Mutating a minibinder against a response regulatory domain

The site on this target, a response regulatory domain-containing protein from candidate phyla bacteria, poses a problem of mixed chemistry. Its helices and loops place leucine, alanine, isoleucine and proline beside glutamate, lysine and histidine. A partner has to fit this uneven surface while making up for the water it strips from polar groups. The candidate is a helical minibinder of 63 residues.

Target sequence, possibly one domain of the full protein: MPDKNTNKNQAPAQKKEADKLQPKTSGKRIMIAEDEHALAHALELKLTHEGYGTKIVEDGARALESVEEFKPHLILLDLIMPKMDGFKFLEEIKNSKNVAPVIVLSNLGQDEDKKRAESFGVQGYFVKANTPIAEIVKKIKSLI

Starting binder: MSEKERRKEIMMAGKFLETEAGEKFFLKFLKLKDKGVSEEEINKILKKEFPDLFPEYVKYFLQ

The predicted pose of the binder on its target:
């Protein structure tokens, strides 16, 4: 029975100490589906600073492909972009089990759009023009 | 770009976004974009309102 050897070798103290000594990555991956270049780049740089791997995608078709390739632990999704239908993206990933939590970033302040996004089980909804990036990062840390 | 330069870019952008002034800068940018203001006019407004931050924004976020 390998229990006493295997458990002791993988003790939480070793993992906790290794996490403190590894400042560059958490091993978590975040997909940023956002076509506003300055915001997407700001999110990428801030989240990389926080130790996350990141990938920016700028349209819904590329986002769907990237879920399978990148295997994100969390998705930041802009619902309203000139080239991407975020509700279509949410519908497509709903049919896939084990989909990462989604935080919606939107310019839409209407209750109808928020309720529709929430019907897909998204884990957060922020109005971009009213939300500091630090608040988005705090929400991410609460989820992954 | 070298790995050292990339790490510096990440650190400077992180510090920019953690300051109250940096947060106000990006909230202003996003509000103007939401109102449909052209990028050229947005840059004029941001340069005037945030003269100390605007060069860093150009250097680290618009490349």
């Amino acid at each position: 029975m390998p229990d006493k050897n295997t458990n002791k070798n993988q003790a939480p103290a070793q993992k906790k100490e290794a996490d403190k000594l590894q400042p560059k990555t958490s091993g978590k991956r975040i997909m940023i589906a956002e076509d506003e270049h300055a915001l997407a780049h700001a999110l990428e740089l801030k989240l990389t600073h926080e130790g996350y791997g990141t990938k920016i995608v700028e349209d819904g078709a590329r986002a769907l492909e990237s879920v399978e390739e990148f295997k994100p632990h969390l998705i930041l999704l802009d619902l309203i972009m000139p080239k991407m239908d975020g509700f279509k993206f949410l519908e497509e990933i709903k049919n896939s089990k084990n989909v990462a939590p989604v935080i919606v970033l939107s310019n839409l302040g209407q209750d109808e759009d928020k309720k529709r996004a929430e019907s897909f089980g998204v884990q957060g909804y922020f109005v971009k023009a009213n939300t500091p990036i630090a608040e988005i990062v705090k929400k991410i840390k609460s989820l992954i | 770009m070298s790995e050292k330069e990339r790490r510096k870019e990440i650190m400077m952008a992180g510090k920019f976004l953690e300051t109250e002034a940096g947060e106000k800068f990006f909230l202003k940018f996003l509000k103007l974009k939401d109102k449909g203001v052209s990028e050229e006019e947005i840059n004029k407004i941001l340069k005037k309102e945030f003269p100390d931050l605007f060069p860093e924004y150009v250097k680290y976020f618009l490349q």

All structures and binding effects here come from computation, not from measurement. Each mutant is built on the baseline, the best design so far, and compared with it. Mutated positions always belong to the binder. The first baseline is the starting design, which has no reliable predicted placement on the target.

1. K to Y at position 31, in helix 2. Computed binding goes down. A flexible, positive side chain gives way to an aromatic ring, but neither version of the binder is placed well enough to say what the residue touches. K31 stays.

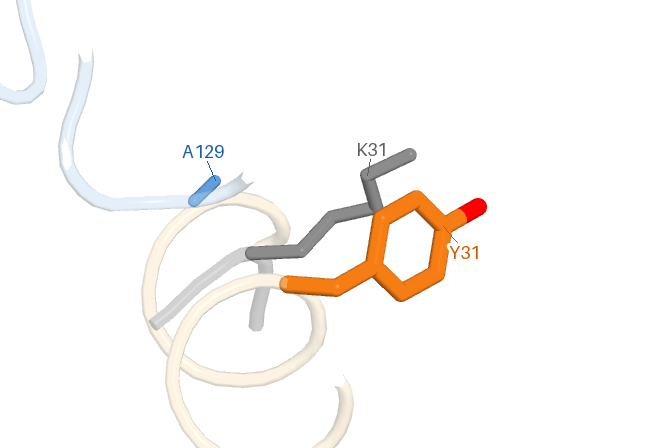
K to Y at position 31 with target A129, showing the old side chain in gray, the new one in orange and the target residue in blue. These views use one predicted model apiece and draw its polar contacts as dashes; some don't hold up in repeat predictions, and the text doesn't count them.

2. I to P at position 10, in helix 1, is predicted to destabilize the complex. There are no trustworthy contacts to compare. Proline lacks the backbone NH that a helix uses for hydrogen bonding, so a distorted helix 1 is a plausible cause, as is the loss of isoleucine's nonpolar bulk.

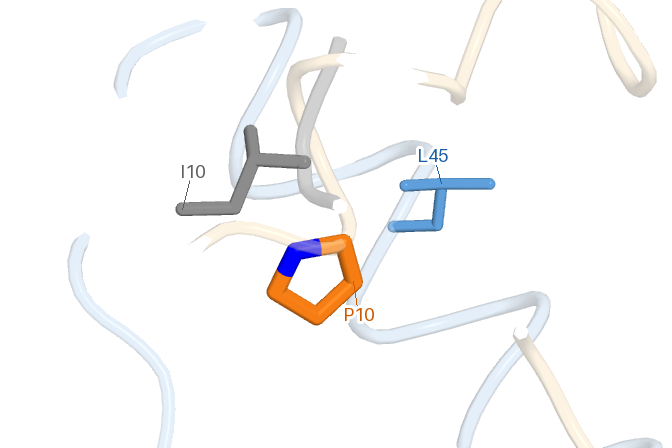
I to P at position 10 with target L45, the old binder overlaid on the new pose.

3. L to S at position 30, in helix 2, comes with Y to H at position 60, in helix 4. Together they send computed binding down. Both mutations replace a largely hydrophobic side chain with a smaller, more polar one. The binding geometry is still uncertain, and the loss cannot be assigned to either alone.

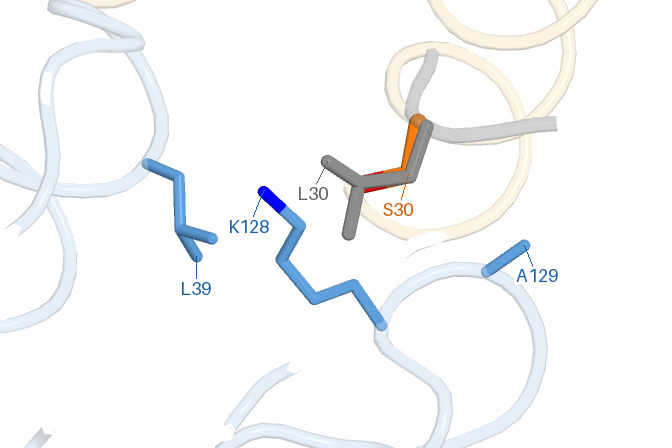
L to S at position 30 with target L39, K128 and A129.

4. E to P at position 3 leaves computed binding about the same. The binder's placement remains unresolved. Proline is generally easier to accommodate in the first turn of a helix than farther along, which may explain the contrast with position 10. The baseline keeps E3.

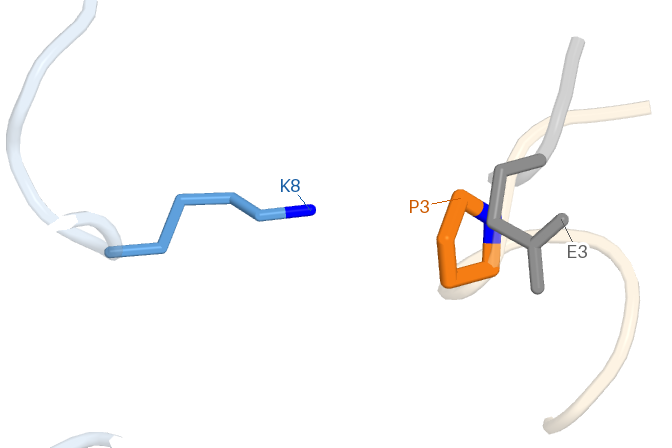
E to P at position 3 with target K8.

5. With E to W at position 18, in helix 1, computed binding goes down. The mutation removes a negative charge and adds a bulky indole ring. Without a dependable model of either complex, it is unclear which change matters, and the mutant is dropped.

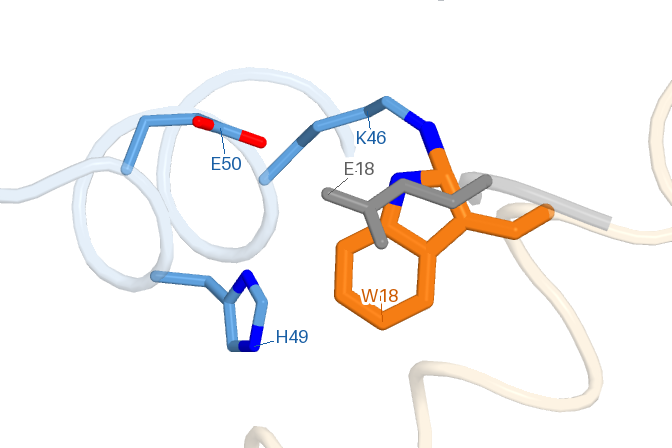
E to W at position 18 with target K46, H49 and E50.

6. F to Y at position 50, in a binder loop, is predicted to destabilize the complex. The only addition is a hydroxyl on the ring. That can be costly if the group is buried without a hydrogen-bond partner, but no reliable contacts are available to test the idea.

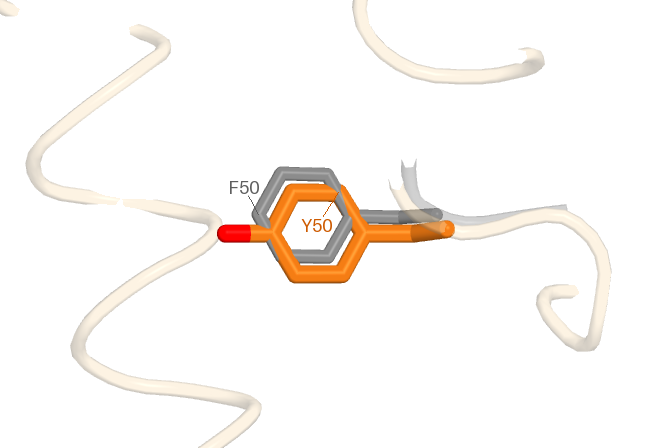
F to Y at position 50, the old binder overlaid on the new pose, with no target residue near enough to draw.

7. L to R at position 17, in helix 1, is paired with Q to L at position 63, the end of the chain. Computed binding goes down. One position gains a charge and the other becomes nonpolar. Their effects cannot be separated, and the binder still has no well-defined seat on the target.

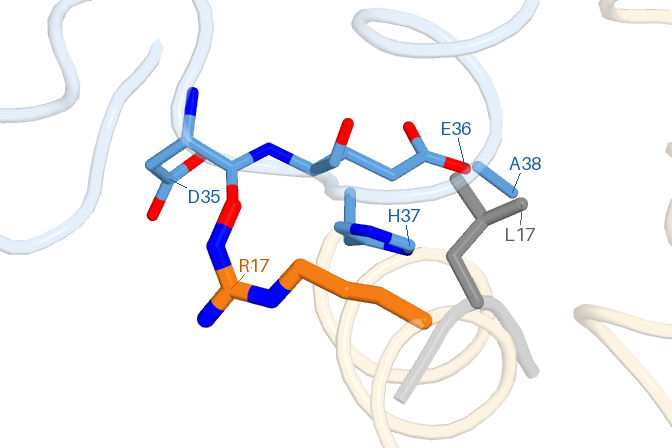
L to R at position 17 with target D35, E36, H37 and A38, the old binder overlaid on the new pose.

8. L to G at position 27, in helix 2. The prediction is a less stable complex, again with uncertain geometry. Glycine removes the whole hydrophobic side chain and makes the backbone more flexible, so both packing and helix stability could suffer.

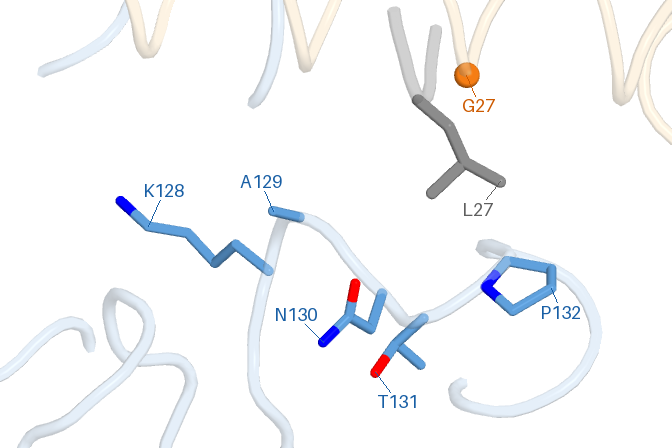
L to G at position 27 with target K128, A129, N130, T131 and P132.

9. M to E at position 11, in helix 1, and F to L at position 26, in helix 2, leave computed binding essentially unchanged. Contacts cannot be assigned in either design. Each mutation may be neutral, or the two may cancel, and neither is carried forward from this mutant.

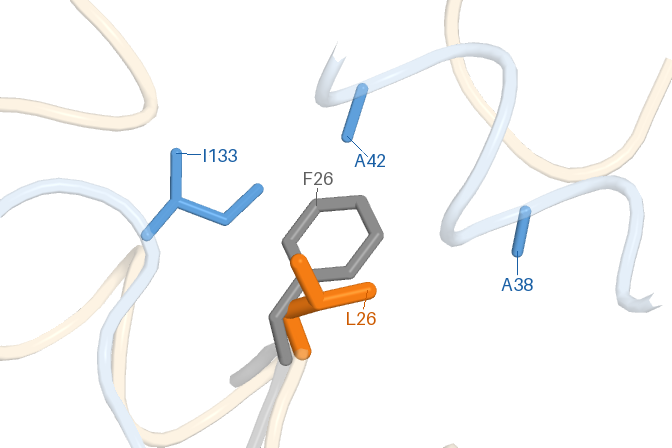
F to L at position 26 with target A38, A42 and I133.

10. E to D at position 9 and A to K at position 13, both in helix 1, are predicted to destabilize the complex. The first shortens a side chain while keeping its negative charge, and the second puts a long, positive one a helical turn away. No credible interface emerges to explain the loss, and the starting design remains the baseline.

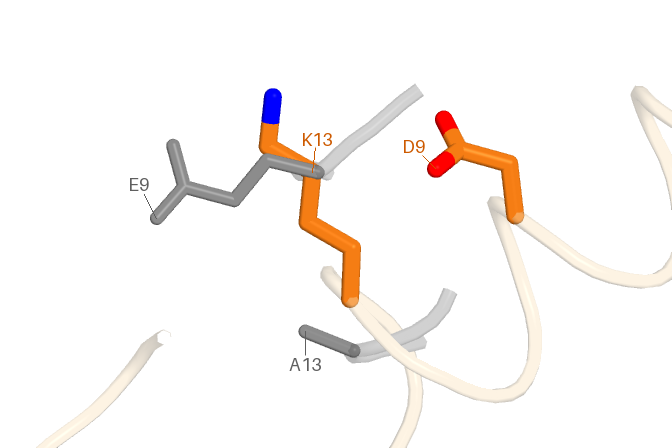
A to K at position 13 and E to D at position 9, the old binder overlaid on the new pose, with no target residue in drawing range.

11. E to Q at position 9, in helix 1. Computed binding goes up sharply. The binder now has a defined placement, in which Q9 donates or accepts a hydrogen bond with target H41 and rests against target L45. Glutamine has nearly the shape of glutamate but no charge, so it probably pays less to shed water beside a leucine. It may also avoid repulsion from the site's acidic residues. This mutant becomes the baseline.

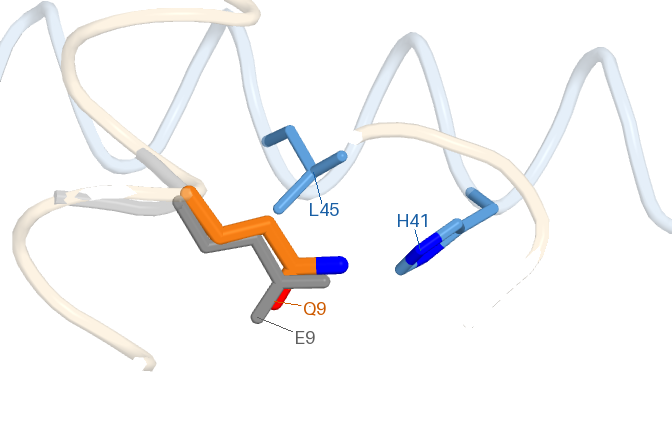
E to Q at position 9 with target H41 and L45.

12. L to I at position 27 is predicted to destabilize the complex severely. In the baseline, L27 lies against the target loop at N130, T131 and P132, whereas the mutant can no longer be placed reliably. Isoleucine is just as large and similarly hydrophobic, but it branches closer to the backbone. With glycine also unfavorable earlier, the inference is that leucine's particular shape suits this position, in the helix or against the loop. L27 stays.

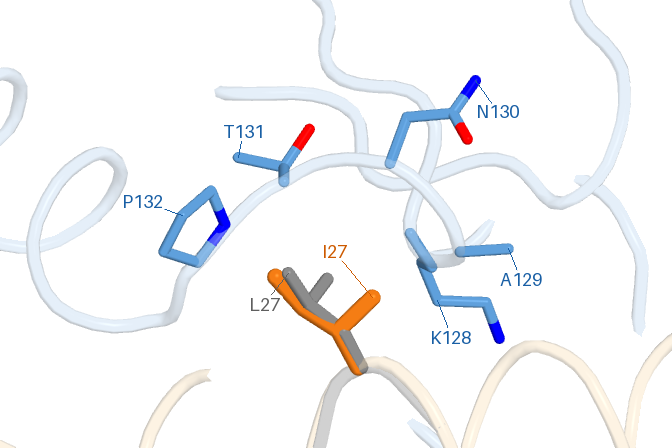
L to I at position 27 with target K128 through P132, the mutant overlaid on the baseline's pose.

13. F to Y at position 26 and L to Q at position 30, both in helix 2, bring computed binding far down. Beforehand, F26 contacts target A42 and L30 contacts target L39. Afterward, the binder's position is uncertain. Both mutations introduce polar groups where the target side chains cannot hydrogen-bond, which probably spoils a nonpolar patch. Either could account for most of the loss, and neither is kept.

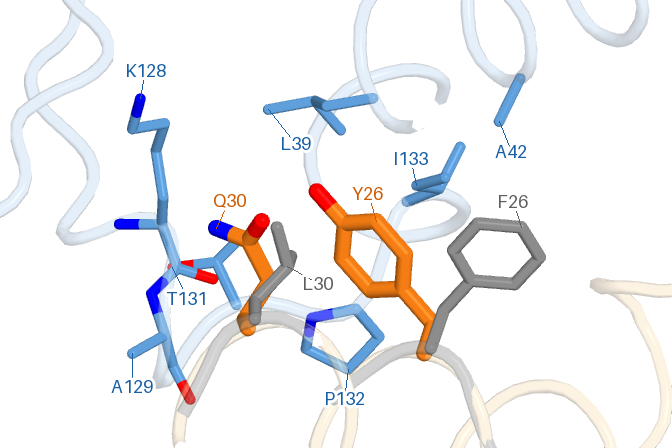
F to Y at position 26 and L to Q at position 30 with target residues including L39, A42 and I133, the mutant overlaid on the baseline's pose.

14. M to E at position 11, in helix 1, together with E to V at position 56, in helix 4, is predicted to stabilize the complex greatly. The contacts do not explain the gain. Residue 11 only grazes target H49, whether it is M or E, and residue 56 has no consistent target partner in either form. An effect on the binder's own fold or charge distribution is possible. The same mutation at position 11 appears in mutant 9 without benefit, but with a different companion and baseline, so that comparison does not single out V56. Both mutations join Q9 in the baseline.

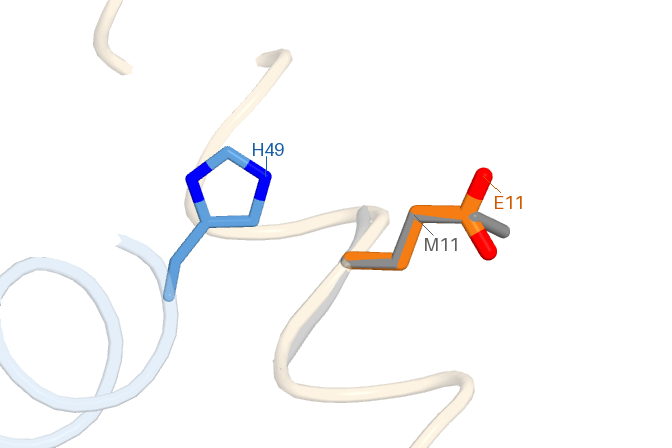
M to E at position 11 with target H49, the old binder overlaid on the new pose.

15. With E to D at position 18, computed binding goes up. Both side chains form a salt bridge with target K46, and both sit near the like charge of target E50. Since the partners are the same, the advantage may be geometric: aspartate is one methylene shorter, has less flexibility to lose, and may balance attraction and repulsion better. The earlier loss with tryptophan is consistent with a preference for an acid here. D18 enters the baseline.

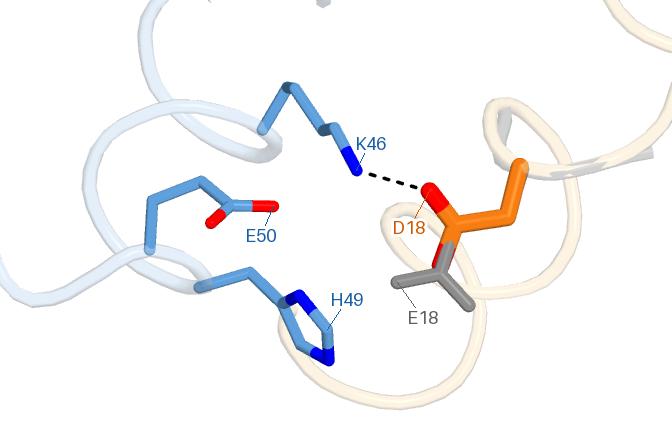
E to D at position 18 with target K46, H49 and E50.

16. Q to Y at position 9, in helix 1, comes with I to T at position 42, in helix 3. Computed binding goes down steeply. In the current baseline, Q9 still rests on target L45 but no longer shows its hydrogen bond to target H41. Y9 makes both contacts, while elsewhere binder E23 loses its hydrogen bond to the backbone of target A134. Binder residue 42 has no lasting contact with the target before or after. The larger ring may shift the binder, or threonine may weaken its internal packing. Either way, a bond to target H41 is not enough to carry this mutant, and the baseline stands.

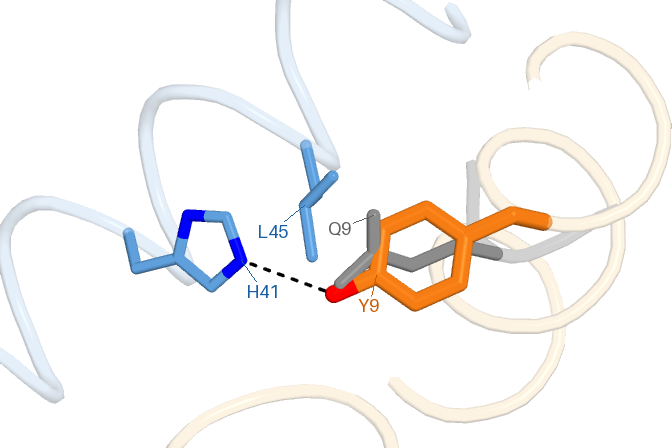
Q to Y at position 9 with target H41 and L45.

17. L to E at position 17 is predicted to destabilize the complex strongly. L17 nestles against target A42, K46 and I133, where a helix meets a distant stretch of the chain, and with E17 the binder loses its defined placement. The nearby lysine might seem to invite an acid, but alanine and isoleucine offer a charge no compensation. The position probably needs a hydrophobic side chain, a reading that also fits the loss with arginine in the double mutant 7. L17 stays.

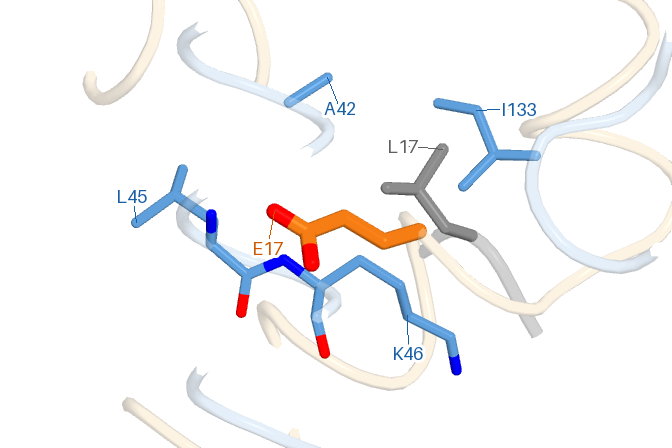
L to E at position 17 with target A42, L45, K46 and I133, the mutant overlaid on the baseline's pose.

18. P to A at position 55, in helix 4. Computed binding holds roughly level. Neither residue makes a persistent contact with the target. Binder L17 loses its contact with target A42, apparently at little cost. With no clear gain, the mutation is not kept.

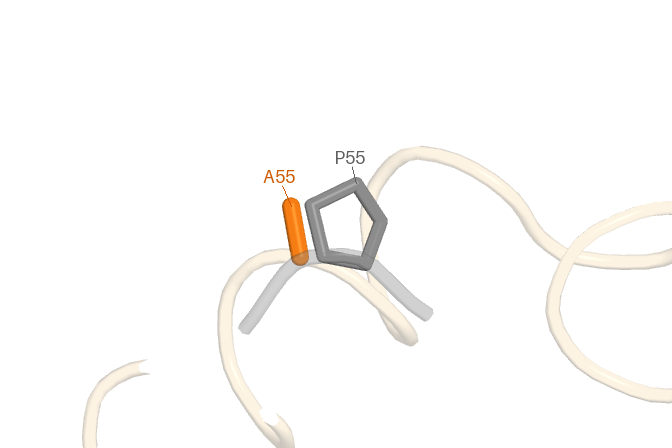
P to A at position 55, with no target residue close enough to show.

The best design overall is mutant 15, whose computed binding is far above that of the start and whose interface is predicted with confidence. It carries E to Q at position 9, M to E at position 11, E to D at position 18 and E to V at position 56.

Final binder: MSEKERRKQIEMAGKFLDTEAGEKFFLKFLKLKDKGVSEEEINKILKKEFPDLFPVYVKYFLQ

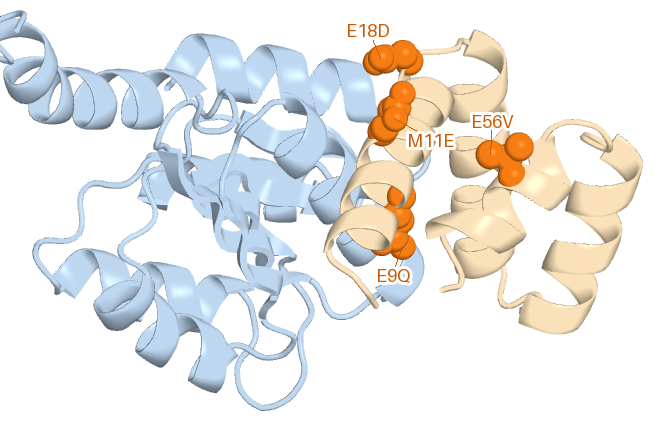
The whole final complex, with the target in pale blue, the binder in pale orange and the side chains that differ from the start as orange spheres.

The predictions favor a binder that covers the nonpolar center of this site with uncharged side chains, mainly from helices 1 and 2. From helix 1, Q9 and A13 cover target L45, I10 meets target T48 and H49, and L17 reaches target A42, K46 and I133. From helix 2, F26, F29 and L30 lie on target A42, A38 and L39 respectively, while L27 follows the target loop from N130 to P132 and K31 touches target A129. Helix 4 adds F61 against target A42 and L45. The clearest preferences, each supported by a single mutation, are neutral glutamine over glutamate at position 9 and leucine at positions 17 and 27.

Around that center, the modelled interface pairs polar groups with complementary partners. Position 18 favors a short acid facing target K46. Binder R6 and K33 form salt bridges with target E44 and E36 respectively, and binder E23 hydrogen-bonds to the backbone of target I133 and A134, although no mutant tests these positions directly. Like charges remain close together, binder D18 with target E50 and binder E39 with target E36, at an unknown cost. E11 and V56 are favored as a pair despite having little or no contact with the target.

The predictions argue against a negative charge at position 9 or 17, isoleucine or glycine at 27, and the combination of more polar side chains at 26 and 30. They also disfavor tyrosine at 9 together with threonine at 42 and, on weaker structural evidence, proline at 10 and tryptophan at 18. Even a conservative substitution deserves care here, since exchanging an acid for an amide or moving a single branch can change computed binding greatly.